The target is the DprA winged helix domain-containing protein from a Crocinitomicaceae bacterium.

Target sequence: MRSTPAREEYTDAAKFFLDEWPGILKNWGFTKTAGRLHGLLLISPKPMSSDELVATAGASRGSISTQITALESAGLVERLKLLGQRQQLFVALRDGEAIQTALASHLARRAIEPIVQLDQSLSAITETNDLPWYLAIHNLGITFNGGGETRRMKGP

Starting minibinder sequence: EGEEFQKEILQARTPQEAKKIILKFLIKILKAILDEVDDAAASPHHHHHHHHHHQVRKRLKKMLKALEKALEELEAQ

Predicted complex (target, then binder):
Amino acid sequence: MRSTPAREEYTDAAKFFLDEWPGILKNWGFTKTAGRLHGLLLISPKPMSSDELVATAGASRGSISTQITALESAGLVERLKLLGQRQQLFVALRDGEAIQTALASHLARRAIEPIVQLDQSLSAITETNDLPWYLAIHNLGITFNGGGETRRMKGP
Amino acid sequence: EGEEFQKEILQARTPQEAKKIILKFLIKILKAILDEVDDAAASPHHHHHHHHHHQVRKRLKKMLKALEKALEELEAQ
Repeated sequence: MRSTPAREEYTDAAKFFLDEWPGILKNWGFTKTAGRLHGLLLISPKPMSSDELVATAGASRGSISTQITALESAGLVERLKLLGQRQQLFVALRDGEAIQTALASHLARRAIEPIVQLDQSLSAITETNDLPWYLAIHNLGITFNGGGETRRMKGP
Repeated sequence: EGEEFQKEILQARTPQEAKKIILKFLIKILKAILDEVDDAAASPHHHHHHHHHHQVRKRLKKMLKALEKALEELEAQ
């Protein structure tokens, strides 16, 4: 069991990642909860159980189950079934190219139809300036976030 | 494997380093999506959504430029 590091044990860079990653994935068609779970799993030193995710992310078991399924469907998270253990363990892909491929494929399948309709609406407001981080993330979210927290988008 | 995103984030010491790592990662993802869109548009099949592929490609290129500019500005700091 354990030990997922306490927040105080992470560097400021890791804390920044954990704080910002949920919003990035939300802008790509996941929920903030899914993004929080993915970020935690991604930098965790070992696989995490449902109980550890509940304790660390502060989300209900039902929400965690739903969001882990979405992450599995996108190819970002895998479930480990260990003999004799009641709780399943979860692990995120850690290879950067594998994560890039999974995210690119997920976004491409979800983005084509919504991007077309959204882009026509946003052509007049795509000026980006200043505050490079916020503007870069905001523009990314506008392009891919067709339904906010929606999981109802049919595949591509 | 070499380029694990996890390792880069854990090795970063400051939020500014994390921002750069995240931006570089997002740029690579957008390039991969753009390649997939370009591959679909290059198909000789008559796609009834050809103008939609052009609009998507144009938007993705705009976003890629914005991310690259943001990264360039952070690296100049």

All structures and outcomes here are computed, with each verdict resting on a score for the predicted interface and none on an experiment.

## Step 1: Leu26

The first mutation puts aspartate in place of the binder's Leu26, a helix 2 residue that rests against target Trp28 and Leu140. Predicted affinity is lower, so the starting design remains the parent sequence. Asp26 only grazes target Ile24 and Trp28, and the binder shifts away from target Trp133. A short, charged side chain probably gives up water in this nonpolar patch and gets little in return.

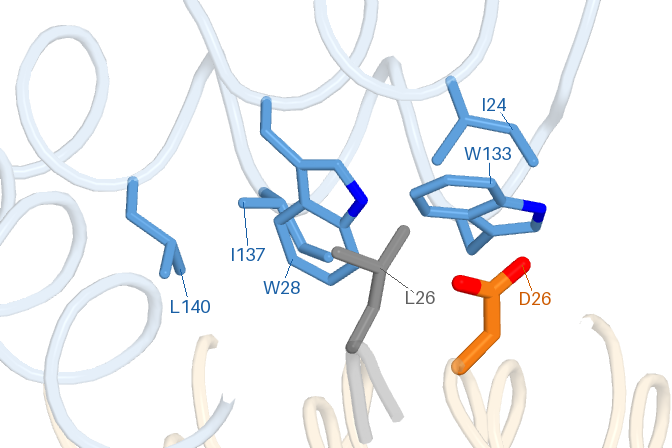
Aspartate (orange) in place of Leu26 (gray), with target residues including Ile24, Trp28 and Leu140 in blue. Dashes in these pictures mark polar contacts in a single prediction; the text goes by what most predictions agree on, which may be fewer bonds.

## Step 2: Gln6

Glycine goes in place of Gln6, which reaches from helix 1 to target Leu42, Ile43 and Arg94 and hydrogen-bonds to the backbone of target Ser44. The variant is superior by the score and becomes the parent sequence. Gly6 makes little contact, but binder Ile9 now meets target Ile43, and binder Ile33 meets target Ala108. Removing the side chain may let the helix settle more snugly.

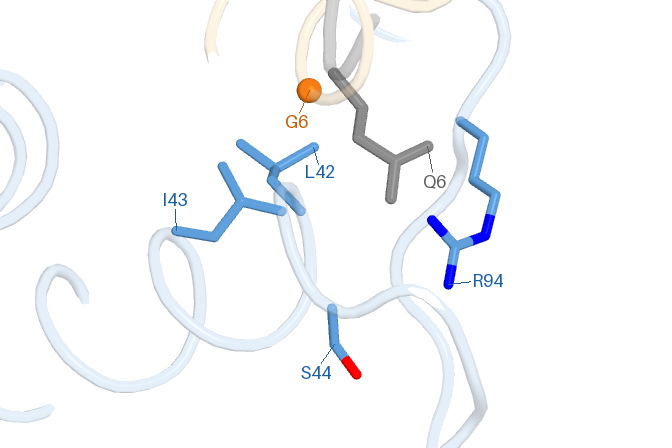
Glycine in place of Gln6, beside target Leu42, Ile43, Ser44 and Arg94.

## Step 3: Ile9, Leu26 and Glu36

This step puts methionine in place of Ile9, isoleucine in place of Leu26 and alanine in place of Glu36. Ile9 touches target Phe17 and Ile43, Leu26 touches target Ile24 and Trp28, and Glu36 hydrogen-bonds to target Ser105. Predicted affinity is far lower, and the mutations are dropped. No reliable binding arrangement emerges. The nonpolar sites may be sensitive to shape, but the loss cannot be assigned to one change.

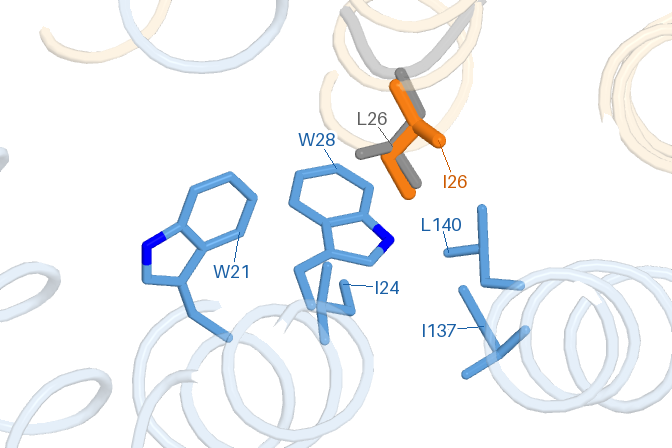
Isoleucine in place of Leu26, overlaid on the parent pose near target Trp21, Ile24 and Trp28.

## Step 4: Pro15 and Ala18

At the start of helix 2, tyrosine goes in place of Pro15, which contacts target Asp12 and Phe16, and tryptophan in place of Ala18, which contacts target Ala13. The pair is far inferior by the score and is discarded. The binder cannot be placed with confidence, perhaps because one or both rings need more room than this close approach allows.

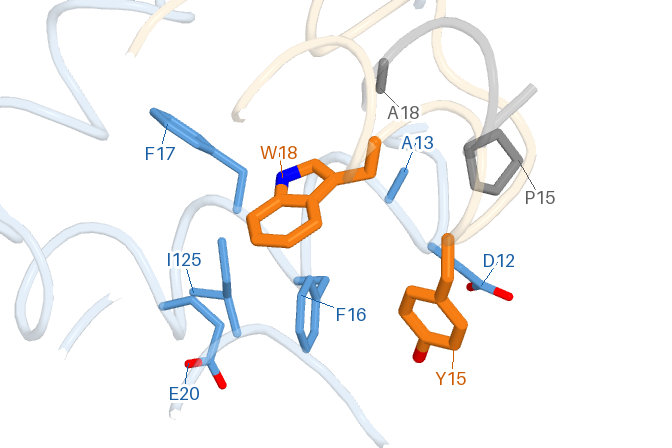
Tyrosine in place of Pro15 and tryptophan in place of Ala18, near target Asp12, Ala13 and Phe16.

## Step 5: Ile9

Tryptophan is tried in place of Ile9, the helix 1 residue lying against target Phe17 and Ile43. Predicted affinity is much lower, and isoleucine stays. The prediction yields no dependable complex. Both residues are hydrophobic, so the bulk or shape of the indole ring is the likely problem.

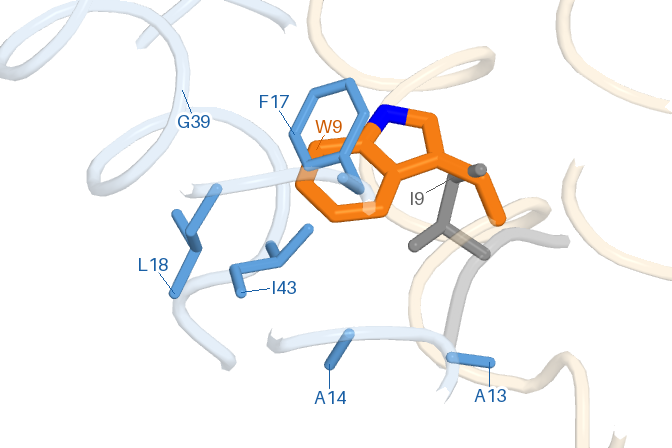
Tryptophan in place of Ile9, overlaid on the parent pose near target Phe17 and Ile43.

## Step 6: Thr14 and Ile29

Serine goes in place of Thr14, a loop residue that brushes target Ala13, and valine in place of Ile29, which sits in helix 2 against target Trp28, Gln100 and Leu103. Predicted affinity is higher, and both mutations are carried forward. The smaller residues keep the same partners, while binder Phe25 gains target Leu103. Trimming position 29 may ease packing nearby, though the serine could also contribute.

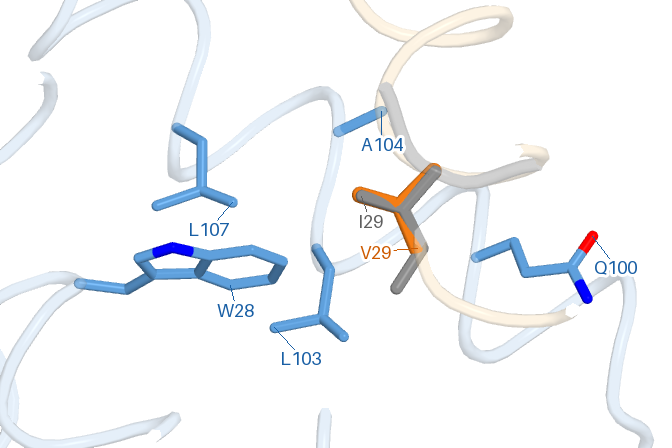
Valine in place of Ile29, with target Trp28, Gln100 and Leu103.

## Step 7: Ser14

Next comes leucine in place of the new Ser14, still only in glancing contact with target Ala13. By the score this is far inferior, so serine remains. No trustworthy pose is found, and so light a contact does not explain the loss. Serine and threonine can both cap the start of a helix with their hydroxyl, whereas leucine cannot, so the mutation may unsettle helix 2.

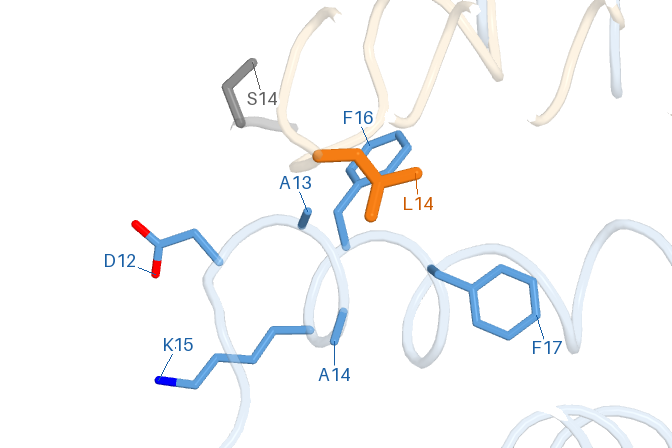
Leucine in place of Ser14, overlaid on the parent pose near target Asp12 and Ala13.

## Step 8: Glu4, Ala32 and Ile33

The binder receives proline in place of Glu4, lysine in place of Ala32 and alanine in place of Ile33. Glu4, in the opening loop, touches target Arg94. On helix 2, Ala32 skims target Gln100 and Ala104, and Ile33 meets target Ala104, Leu107 and Ala108.

The combination is superior by the score and becomes the parent sequence. In a shifted pose, Pro4 keeps target Arg94, Lys32 forms a salt bridge with target Glu97, and Ala33 rests on target Ala104. Binder Leu26 gains target Trp21, and binder Val37 gains target Ala108. The charge pair and a smaller residue facing the target helix may both help, but neither is tested alone.

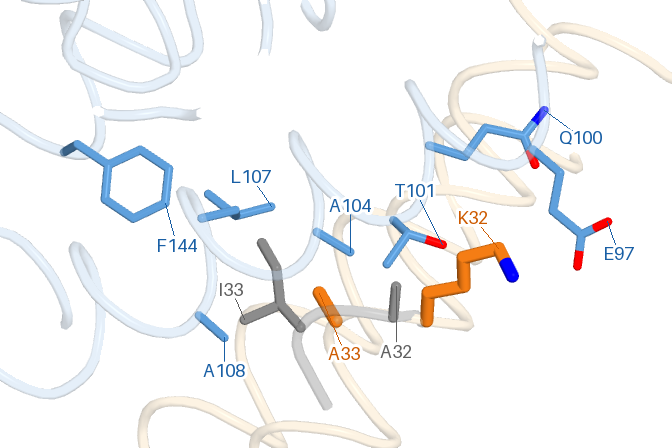
Lysine in place of Ala32 and alanine in place of Ile33, with target Glu97, Gln100 and Ala104.

## Step 9: Glu36 and Lys69

Histidine goes in place of Glu36, which contacts target Ser105 and Ala108, and tyrosine in place of Lys69, a helix 3 residue with no regular target partner. Predicted affinity is about the same, and the parent sequence stands. His36 preserves the hydrogen bond to target Ser105, suggesting that this contact needs no negative charge. Tyr69 finds no lasting contact.

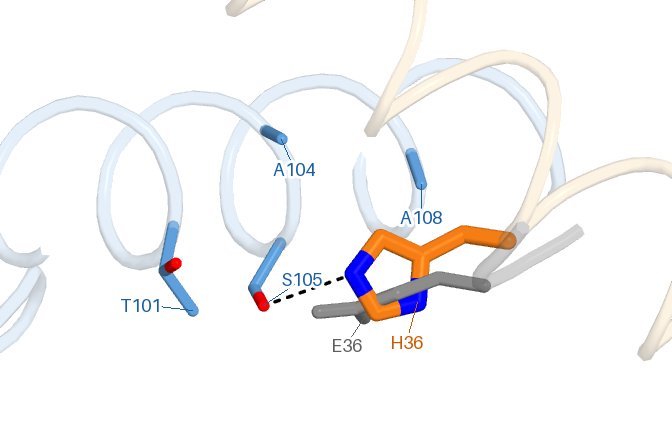
Histidine in place of Glu36, beside target Ala104, Ser105 and Ala108.

## Step 10: Leu10, Phe25 and Ala70

This variant has aspartate in place of Leu10, tyrosine in place of Phe25 and threonine in place of Ala70. Leu10 in helix 1 touches target Tyr10 and Ile43. Phe25 in helix 2 nestles among target Trp21, Gly96, Ile99, Gln100 and Leu103, while Ala70 in helix 3 has no persistent contact. Predicted affinity is far lower, and nothing is kept. With the pose uncertain, one can only suspect that added polarity at position 10 or 25 disrupts nonpolar packing.

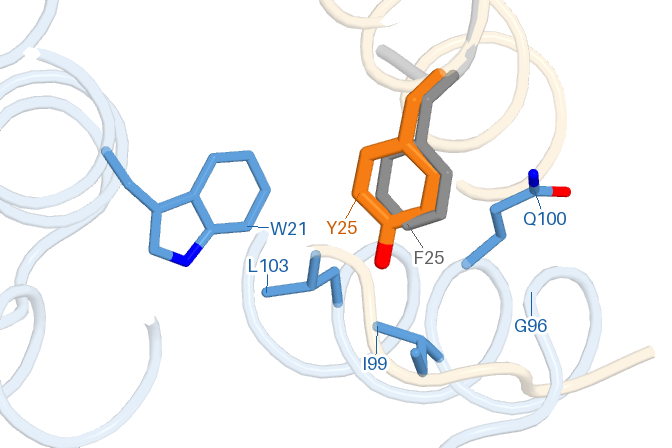
Tyrosine in place of Phe25, overlaid on the parent pose among target Trp21, Ile99 and Leu103.

## Step 11: Phe5 and Phe25

Histidine is put in place of Phe5, and leucine in place of Phe25. Both rings touch target Trp21, and Phe5, on helix 1, also meets target Phe17 and Leu42. The variant is far inferior by the score and is set aside. It has no well-defined placement on the target. Large nonpolar rings probably fill this region better, although the two effects cannot be separated.

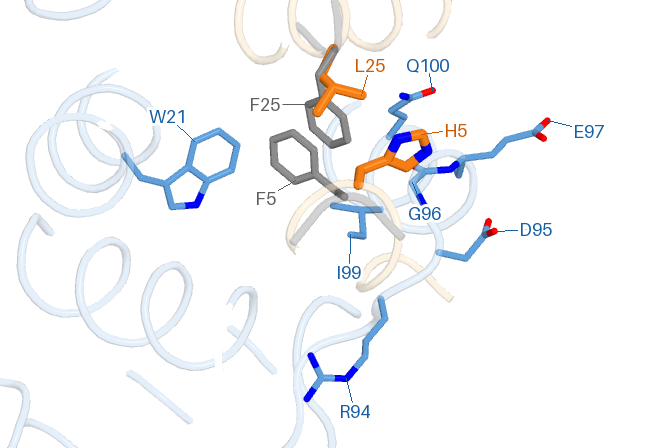
Histidine in place of Phe5 and leucine in place of Phe25, overlaid on the parent pose near target Trp21, Arg94 and Ile99.

## Step 12: Pro44 and His53

Serine goes in place of Pro44, a loop residue without stable target contact, and tyrosine in place of His53, which just reaches target Ile112 from helix 3. Predicted affinity is higher, giving a new parent sequence. Tyr53 lies against target Ile112, as does binder His52, which also gains hydrogen bonds to the backbone of target Ala111 and Glu113. The larger ring may anchor this part of the helix. Ser44 remains unengaged but could act through the loop.

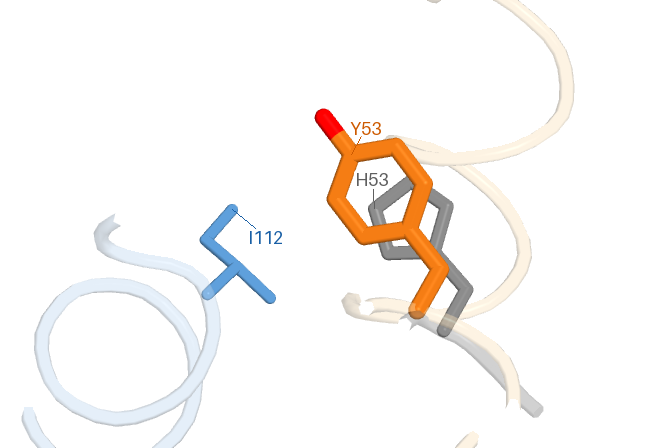
Tyrosine in place of His53, next to target Ile112.

## Step 13: Phe25

The sole mutation is histidine in place of Phe25, in the pocket lined by target Trp21, Ile99 and Leu103. The result is far inferior by the score, and phenylalanine is retained. No convincing complex is predicted. An aromatic ring alone appears insufficient: the pocket seems to prefer phenylalanine's size and nonpolar character, consistent with the earlier variants carrying tyrosine or leucine here.

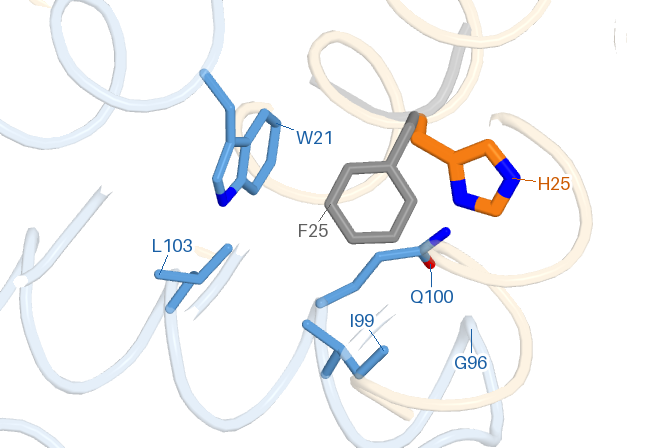
Histidine in place of Phe25, overlaid on the parent pose among target Trp21, Ile99 and Leu103.

## Step 14: Lys28, Glu36 and His52

This step combines glycine in place of Lys28, methionine in place of Glu36 and leucine in place of His52. Lys28 touches target Gln100, Glu36 hydrogen-bonds to target Ser105, and His52 bonds to the target backbone. The variant is comparable by the score and is not adopted. Met36 lies along target Ala104, Ser105 and Ala108, Leu52 finds target Ile115, and Gly28 makes little contact. The binder shifts off target Trp133 while gaining contacts with target Asp119, so gains may offset losses.

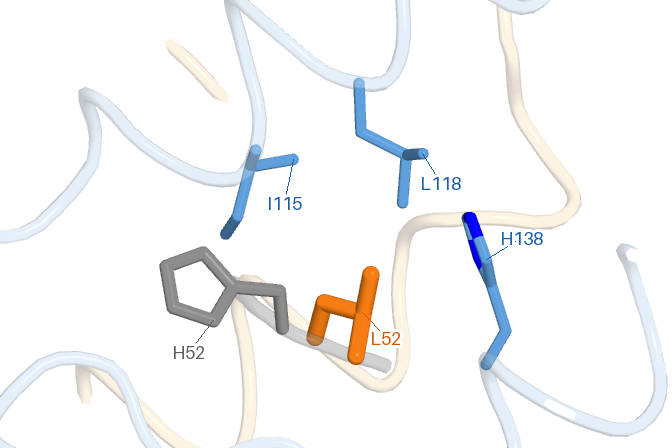
Leucine in place of His52, with the parent binder overlaid on the new pose near target Ile115 and Leu118.

## Step 15: Met63

Glutamate goes in place of Met63, which extends from helix 3 to target Leu140 and Ile142. Predicted affinity is essentially unchanged, and methionine stays. The binder repositions, with Glu63 hydrogen-bonding to target Trp28, new contacts at target Ile115 and lost ones at target Trp133. Finding a polar partner may be what makes the charge tolerable.

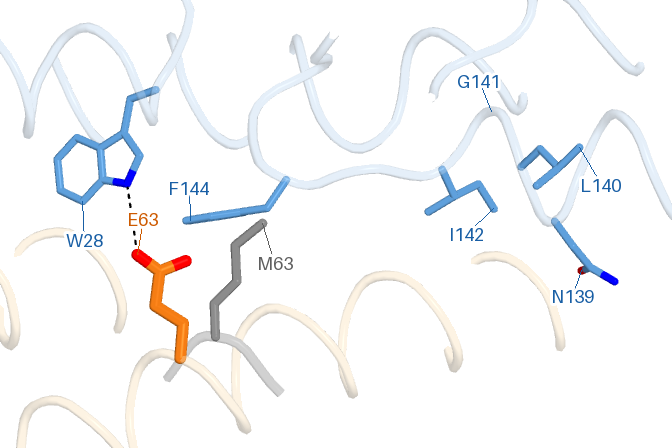
Glutamate in place of Met63, with target Trp28, Leu140 and Ile142.

## Step 16: Phe5 and Gln55

Methionine is tried in place of Phe5, which contacts target Phe17, Trp21, Leu42 and Ile99, along with tryptophan in place of Gln55, which brushes target Leu118 from helix 3. Predicted affinity is lower, and the parent sequence is kept. Met5 retains only target Phe17 and Trp21, and this position's backbone hydrogen bond to target Arg94 disappears. Trp55 has no consistent partner. Poorer filling at position 5 is a plausible cause, though it is not isolated.

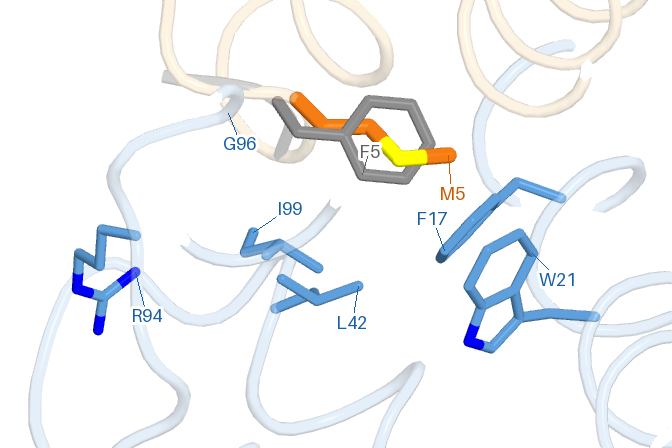
Methionine in place of Phe5, among target Phe17, Trp21, Leu42 and Ile99.

## Step 17: His52 and Leu60

On helix 3, leucine goes in place of His52, the hydrogen-bond partner of target Ala111 and Glu113, and phenylalanine in place of Leu60, which touches target Leu107. The variant is about level by the score, and neither mutation is kept. Leu52 meets target Ile115, and Phe60 spreads across target Leu107, Ala108 and Ala111. This broader packing may balance the lost hydrogen bonds and the lost contacts with target Trp133.

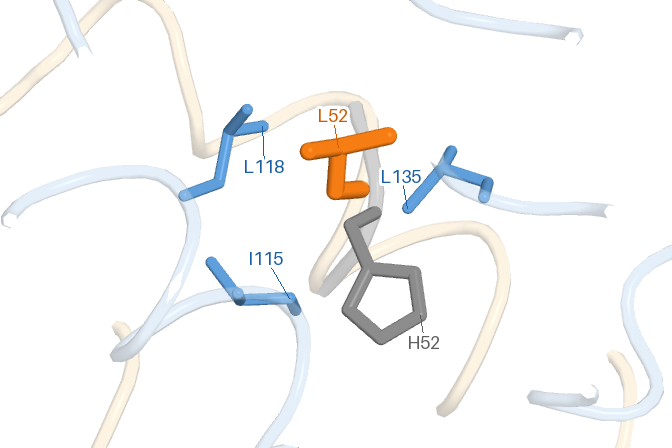
Leucine in place of His52, with the parent binder overlaid on the new pose near target Ile115, Leu118 and Leu135.

## What the predictions favor

The best design is the one from step 12, with far higher predicted affinity than the start. It carries the new residues Pro4, Gly6, Ser14, Val29, Lys32, Ala33, Ser44 and Tyr53.

Final sequence: EGEPFGKEILQARSPQEAKKIILKFLIKVLKKALDEVDDAAASSHHHHHHHHYHQVRKRLKKMLKALEKALEELEAQ

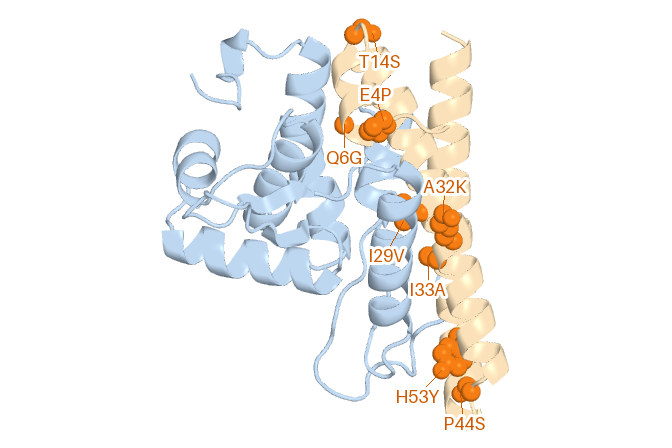
The final complex, with the target in pale blue, the binder in pale orange and side chains that differ from the start as orange spheres.

The predictions favor a closely fitted hydrophobic core. Binder Phe5 and Phe25 flank target Trp21, binder Ile9 covers target Phe17 and Ile43, and binder Leu26 lies against target Trp21, Ile24 and Trp28. Around this core, small residues suit the close approaches: glycine at binder position 6 and, on evidence from combined mutations, valine at 29 and alanine at 33. Combined mutations also support a lysine at 32 facing target Glu97 and a tyrosine at 53 against target Ile112. Binder position 14 appears to need a small residue able to cap a helix.

Binder positions 36, 52 and 63 accept different chemistry, and contacts with target Trp133 can be traded for others at little predicted cost. The changes to avoid in the binder are aspartate at 26, histidine at 25, tryptophan at 9 and leucine at 14. With less certainty about the individual causes, the predictions also disfavor replacing Phe5 or crowding positions 15 and 18 with large rings.